The binder covers a broad surface of TraJ from Escherichia coli, where helices display hydrophobic side chains among charged and polar ones, bordered by strands and a long loop. It is a 67-residue minibinder that meets this surface mainly through its first and third helices.

Target sequence: MCALDRRERPLNSQSVNKYILNVQNIYRNSPVPVCVRNKNRKILYANGAFIELFSREDKPLSGESYIRLQVEIFLSSLELECQALGHGSAFCRRFNFHGEIYQIRMENVSFYNDESVVLWQINPFPDYPFFALNQSGSNTNTSDKLTIWNDLSPGTLVVFSFYMLGVGHATIARELGITDRASEDRIKPVKRKIKEFFEHV

Starting binder: MKTFKSIEELKKYLKIKFLAQLGVMIMEFAEELPEILKDLENNEKKADELAEEIAERFVKILEEANQ

Co-folded model of the target and the binder:
Amino acid sequence: MCALDRRERPLNSQSVNKYILNVQNIYRNSPVPVCVRNKNRKILYANGAFIELFSREDKPLSGESYIRLQVEIFLSSLELECQALGHGSAFCRRFNFHGEIYQIRMENVSFYNDESVVLWQINPFPDYPFFALNQSGSNTNTSDKLTIWNDLSPGTLVVFSFYMLGVGHATIARELGITDRASEDRIKPVKRKIKEFFEHV
Amino acid sequence: MKTFKSIEELKKYLKIKFLAQLGVMIMEFAEELPEILKDLENNEKKADELAEEIAERFVKILEEANQ
Repeated sequence: MCALDRRERPLNSQSVNKYILNVQNIYRNSPVPVCVRNKNRKILYANGAFIELFSREDKPLSGESYIRLQVEIFLSSLELECQALGHGSAFCRRFNFHGEIYQIRMENVSFYNDESVVLWQINPFPDYPFFALNQSGSNTNTSDKLTIWNDLSPGTLVVFSFYMLGVGHATIARELGITDRASEDRIKPVKRKIKEFFEHV
Repeated sequence: MKTFKSIEELKKYLKIKFLAQLGVMIMEFAEELPEILKDLENNEKKADELAEEIAERFVKILEEANQ
């Protein structure tokens, strides 16, 4: 389960339309299902992966799919919680849809003109693959053009990799035999290095 | 639980997951540093490189742990 993020953030100074253009530019060709919804549950933007995920089986064959309705009620309830907590609030939850487990992250984004939207991001969330690797050719030639990893310990990389897969700090900590605080502390410097990587042209 | 037929298949899966999370992080960075959004093609290339390298390094760790 993802932790609630309640950091105080400045309101977004851009318009909703500009925000949506930025989301579109990042996610248009992404395999990650993404949508943006307004306060009235209307989708203002959805990428192809989102549309594909939710339009597959179910045209209402005689009305509505029971599974689709249950998932929609659950996600709408989570969205209402995200909206109630205000700008910068984010929620993560797992849900089952057609036999696969997904993780959804919702974030409330508010603007100076009292508009707000919720960004939805949905990722598949399978079990860890530790037990099913087949052998593979080794490889030696990892390009080292990305120097940001050169200073990271293997332990930090493991924590970061699990975090990026959506695993919560409590689970990471238990699996690695470290404290929740140590897991959290290992992520901060990696995020800073990644930010610096994107800051340089 | 999903199983993978090869390390290459696992790397591709991991890269997709990592790209998704990098998109989240880029949006967070853009709140402090809006100019990041001015060159999204470059950011897509950087995200692709970074996601691939994380996936490769993590698979190497998983292989060692799976001995």

All structures and binding effects described here are computed, and none is measured. Each design is compared with the current lead, initially the starting binder.

Problem: What does Ile26→Val do in the binder's first helix?

Solution: It is computed to be neutral, so isoleucine stays. Isoleucine touches the target's own Ile26 and Phe198, while valine, one carbon smaller, keeps only Phe198 in a shifted pose. That extra reach appears dispensable.

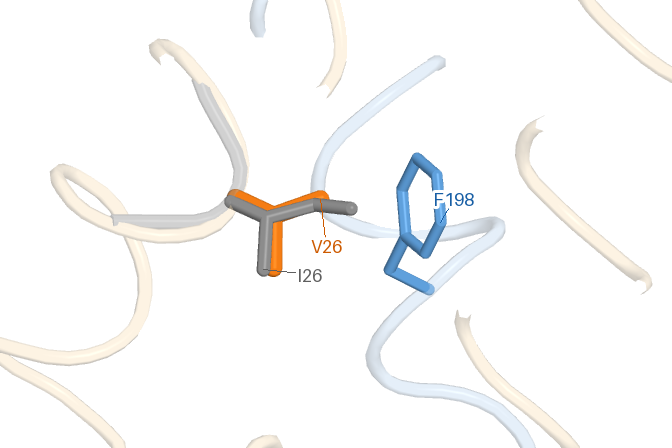
Ile26→Val near target Phe198, with the old binder overlaid on the new pose, the old side chain gray, the new one orange and target residues blue. Dashes in these pictures mark polar contacts in a single prediction; the text follows the consensus of the predictions, so the two can differ.

Problem: How does Phe29→Tyr fare near the end of the same helix?

Solution: It is expected to hurt badly and is dropped. Phenylalanine rests against target Ile194 and Lys195, but the tyrosine design cannot be placed reliably. The added hydroxyl may lack room or a hydrogen-bond partner, though there are no new contacts to confirm this.

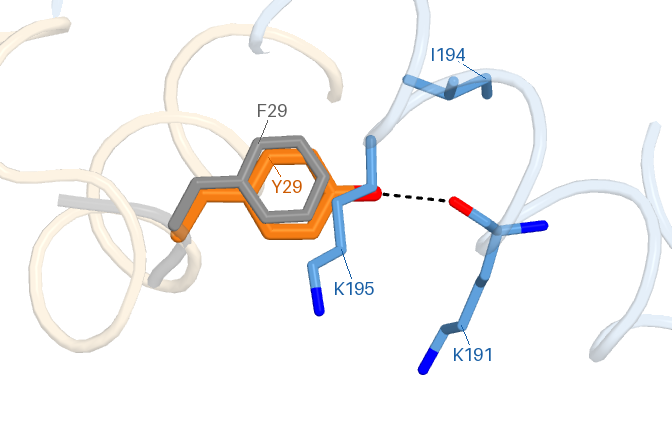
Phe29→Tyr by target Lys191, Ile194 and Lys195, with the old binder overlaid on the new pose.

Problem: What about Leu33→Asn, in the loop after the binder's first helix?

Solution: This change is computed to be strongly favorable, and the design becomes the current lead. Leucine lies against target Glu199, whereas asparagine hydrogen-bonds to it. A small polar amide probably suits this charged neighborhood better than a hydrocarbon. Binder Gln21 and Met25 also gain contact with target Tyr163, so the benefit need not be purely local.

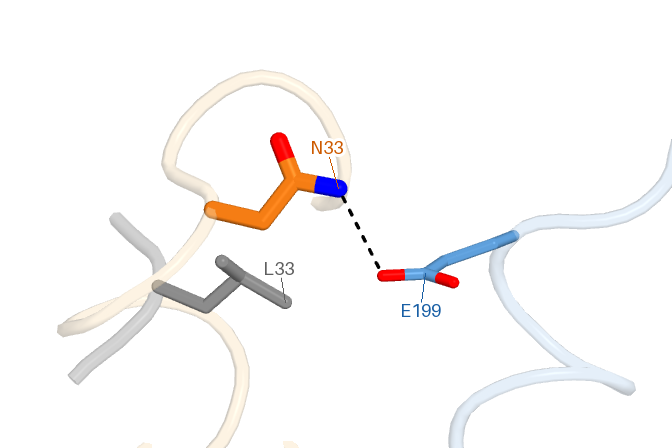
Leu33→Asn beside target Glu199.

Problem: What follows from Glu28→Tyr in the binder's first helix?

Solution: It is computed to be unfavorable, and glutamate remains. Glutamate forms salt bridges with target Arg9 and Lys191. Tyrosine instead hydrogen-bonds to target Arg9, Arg105 and Glu107 as the pose moves. Those bonds apparently cannot replace a negative charge among basic side chains.

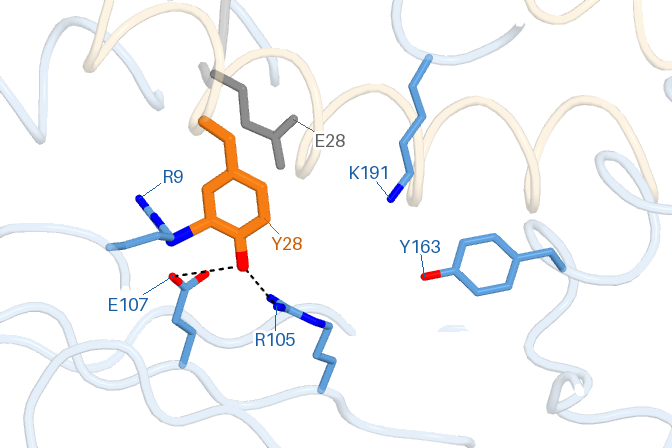
Glu28→Tyr among target Arg9, Arg105, Glu107 and Lys191.

Problem: Does Glu31→Gln, a turn further along, make a difference?

Solution: Little effect is expected, and the change is not kept. Glutamate only grazes target Arg9 and Gln14 in the current lead, while glutamine settles against Arg9. A charge so loosely engaged may contribute little.

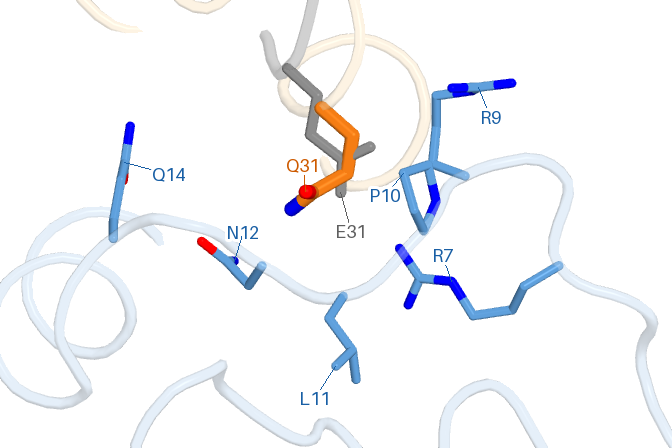
Glu31→Gln near target Arg9 and Gln14.

Problem: How do Lys17→Leu and Ala20→Trp work together in the binder's first helix?

Solution: The pair is computed to be neutral and is set aside. Leucine keeps lysine's contact with target Leu165 but loses its hydrogen bond to Gln103. Tryptophan spreads beyond target Val32 onto Cys92, Gln103, Gln121 and Asn123, while alanine's backbone hydrogen bonds to target Tyr27 and Gln121 disappear. Added packing may simply offset lost polar bonds.

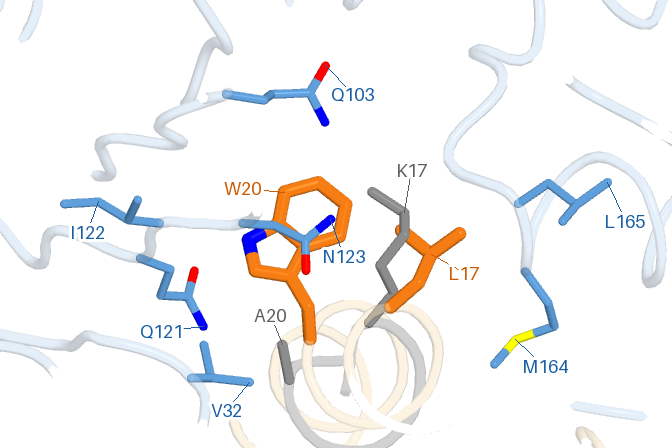
Lys17→Leu and Ala20→Trp with target Val32, Gln103, Gln121, Asn123 and Leu165.

Problem: What happens with Ile54→Leu in the binder's third helix?

Solution: It is expected to help slightly, and it joins Asn33 in the current lead. Both isomers touch target Trp149 and Phe160, but leucine trades target Ile148 for Leu157 as the pose adjusts. Branching further from the backbone may fit this hydrophobic patch a little better, and leucine generally favors helices.

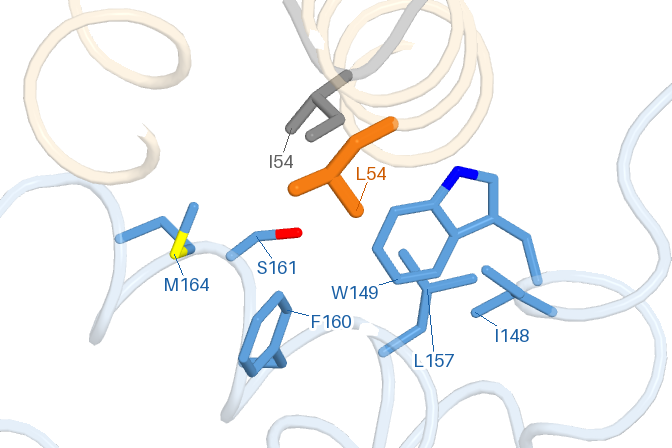
Ile54→Leu among target Ile148, Trp149, Leu157 and Phe160.

Problem: What is the effect of Arg57→Lys, also in the third helix?

Solution: Predicted binding is about the same, so arginine stays. The pose shifts and contact with target Leu157 goes, but lysine still lies against target Trp149 and hydrogen-bonds to Asn150. Either long, positive side chain seems able to do this job.

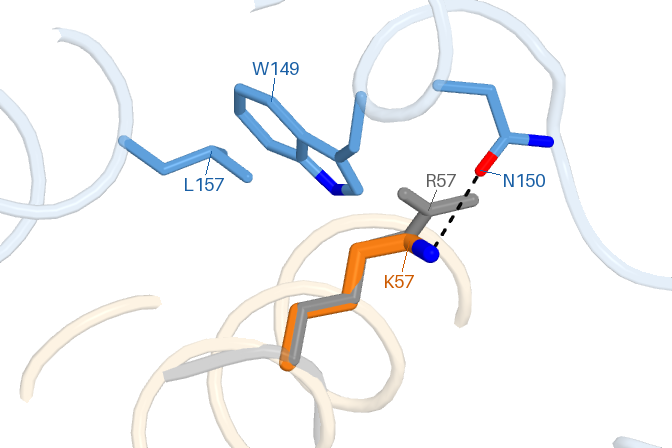
Arg57→Lys by target Trp149, Asn150 and Leu157, with the old binder overlaid on the new pose.

Problem: How does Glu32→Trp fare at the end of the binder's first helix?

Solution: It is expected neither to help nor to hurt, and is not adopted. Glutamate's salt bridge to target Lys195 vanishes, and tryptophan finds no lasting partner. New contacts in the shifted pose, including a hydrogen bond from binder Glu8 to target Gln135, may compensate.

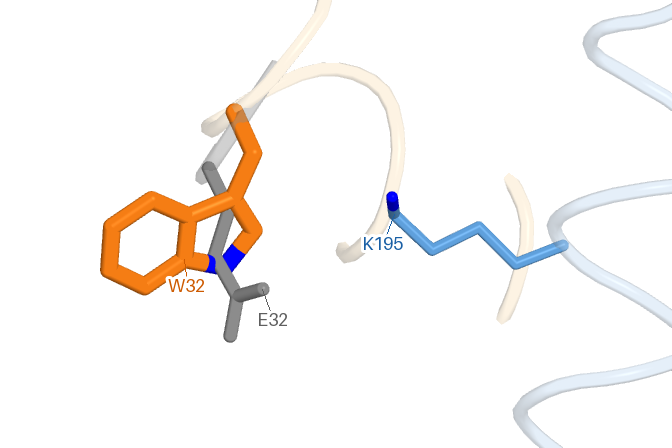
Glu32→Trp near target Lys195.

Problem: What does Ile16→Met do midway along that helix?

Solution: The computed effect is negligible, and isoleucine remains. Isoleucine has no consistent target contact in the current lead, while flexible methionine reaches target Pro31 in an altered pose. Binder Asn33 loses its hydrogen bond to target Glu199, as it does with Trp32, which suggests that this bond alone does not explain asparagine's value.

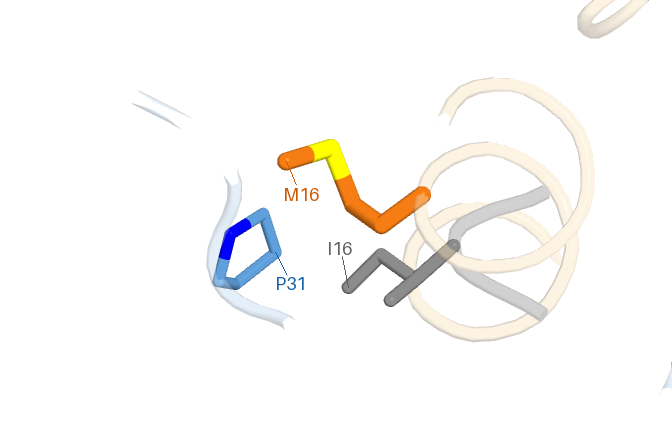
Ile16→Met beside target Pro31.

Problem: What comes of Glu53→Asn in the binder's third helix?

Solution: It is computed to be probably unfavorable and is left out. Glutamate touches target Lys145, Leu146 and Trp149 and hydrogen-bonds to the Leu146 backbone. Asparagine loses that bond and the Lys145 contact, and the pose moves. Shorter reach or the missing charge could be responsible.

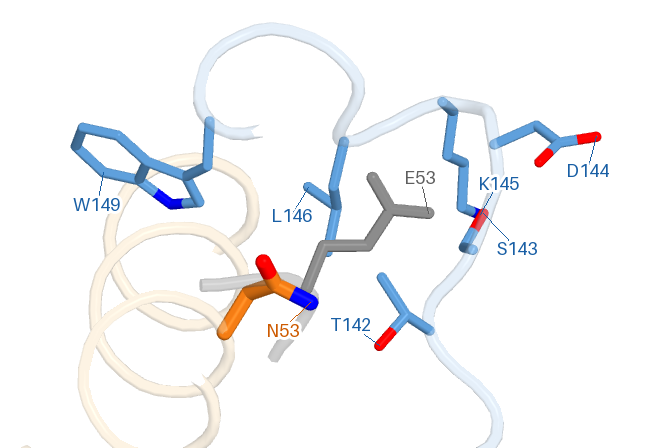
Glu53→Asn near target Lys145, Leu146 and Trp149.

Problem: What if Leu50→Met and Leu54→Val enter the third helix together?

Solution: The combination is expected to hurt greatly, so both leucines stay. Methionine picks up target Ile194 but loses the packing and backbone hydrogen bond with Trp149. Valine gives up target Leu157 and Phe160 and only brushes Leu146 and Trp149. The shifted binder seems to leave this hydrophobic patch underfilled, though neither change can be blamed alone.

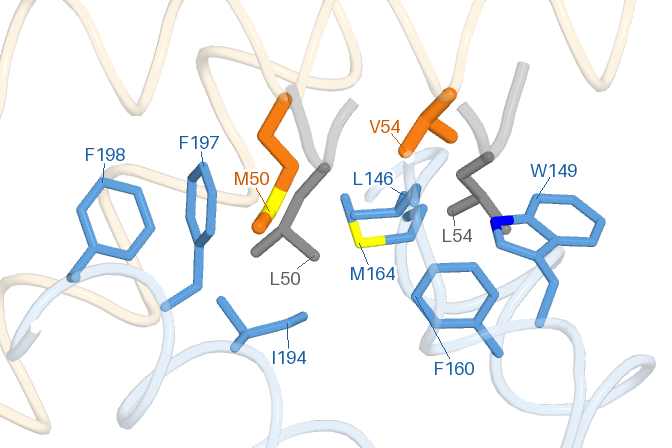
Leu50→Met and Leu54→Val among target Leu146, Trp149, Phe160 and Ile194.

Problem: How does the binder respond to Leu10→Phe with Leu19→Arg in its first helix?

Solution: The pair is computed to be favorable, and both enter the current lead. Phenylalanine keeps leucine's contact with target Leu133 and adds Phe131. Arginine hydrogen-bonds to the backbone of target Ile26, where binder Leu19 has no regular partner. Binder Lys2 also gains a backbone pairing with target Phe130. Better coverage of the target loop and a new polar anchor may both contribute, but their shares cannot be separated.

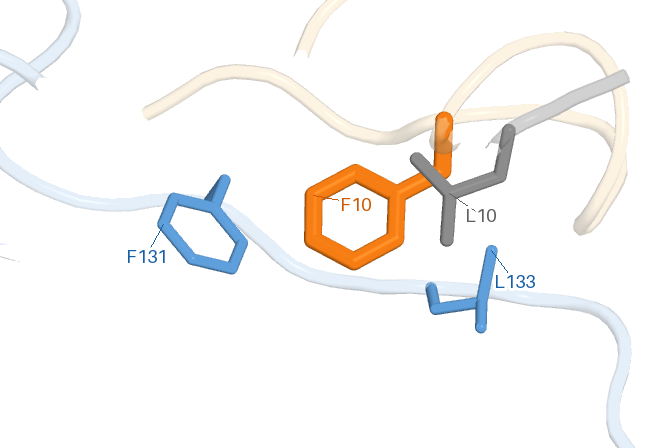
Leu10→Phe beside target Phe131 and Leu133.

Problem: Does Met27→Leu matter in the binder's first helix?

Solution: It is computed to make little difference, and methionine is retained. Leucine preserves the contacts with target Asn22 and Val23 but falls short of Tyr19, which suggests that touching this ring adds little.

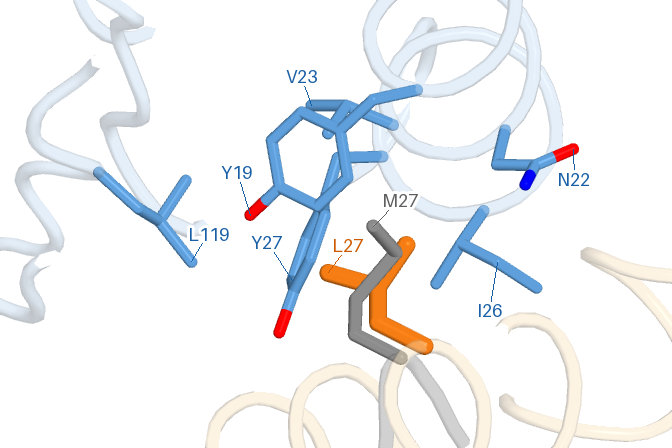
Met27→Leu near target Tyr19, Asn22 and Val23.

Problem: What results from Phe29→Leu in the binder's first helix plus Asn43→Ala in its third?

Solution: Together they are expected to hurt, and neither is kept. Phenylalanine spans target Lys191, Ile194 and Lys195, while leucine reaches only Lys195. Alanine still touches target Asn25 but loses asparagine's hydrogen bond to it, along with the contact to target Phe198. Either set of losses could explain the decline.

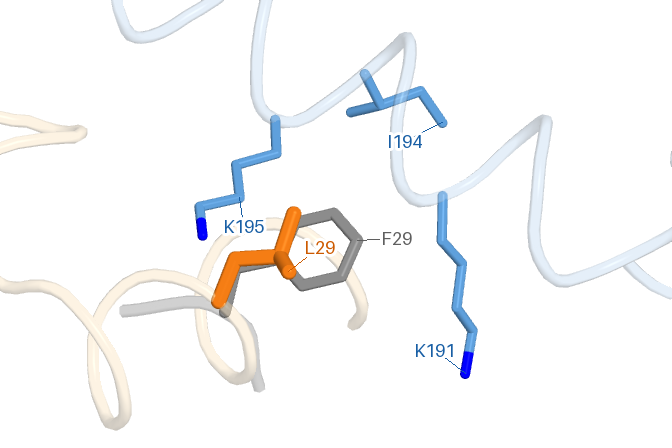
Phe29→Leu by target Lys191, Ile194 and Lys195.

Problem: How does Arg57→Lys fare now that the binder carries Phe10 and Arg19?

Solution: Again it is computed to be neutral, leaving arginine in place. Lysine keeps the contact with target Trp149 and the hydrogen bond to Asn150, exchanging target Leu157 for hydrogen bonds to Ser143. The trade appears even.

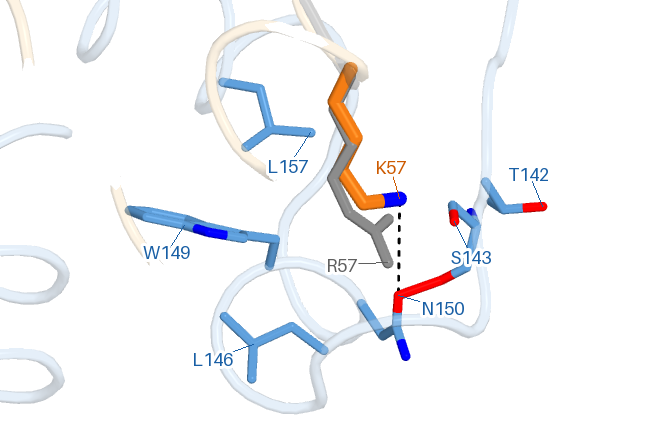
Arg57→Lys among target Ser143, Trp149, Asn150 and Leu157.

The best design overall carries Leu10→Phe, Leu19→Arg, Leu33→Asn and Ile54→Leu. Together these are computed to be strongly favorable relative to the start, and the interface is predicted with confidence.

Final binder: MKTFKSIEEFKKYLKIKFRAQLGVMIMEFAEENPEILKDLENNEKKADELAEELAERFVKILEEANQ

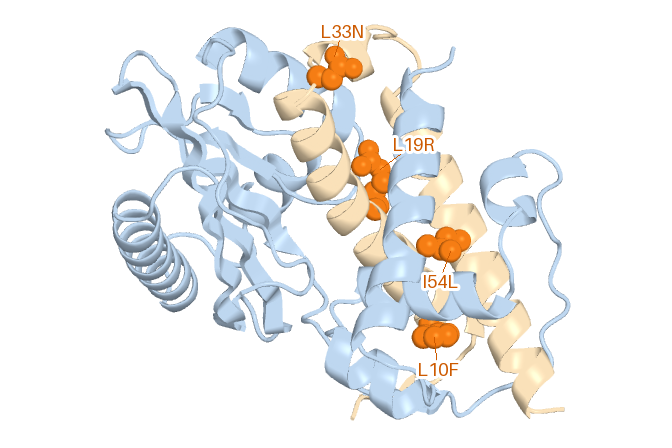
The final complex, with the target pale blue, the binder pale orange and side chains that differ from the start as orange spheres.

The predictions favor a binder with closely fitted hydrophobic side chains on two helices. In the first, binder Phe18, Leu22 and Met25 cover the area around target Met164, while binder Phe29 lies across target Lys191, Ile194 and Lys195. In the third, leucines at positions 50 and 54 cover target Trp149, Phe160, Phe197 and Phe198.

Around that core, they favor a small polar residue at binder position 33, a negative charge at 28 and probably glutamate at 53. Phenylalanine at 10 and arginine at 19 are supported as a pair. Binder positions 16, 26, 27, 31, 32 and 57 tolerate the alternatives tried, as do 17 and 20 together, so extra contacts alone do not promise stronger predicted binding. The choices to avoid are tyrosine at 28 or 29, leucine at 33, and the paired changes that thin the packing: Met50 with Val54, and Leu29 with Ala43.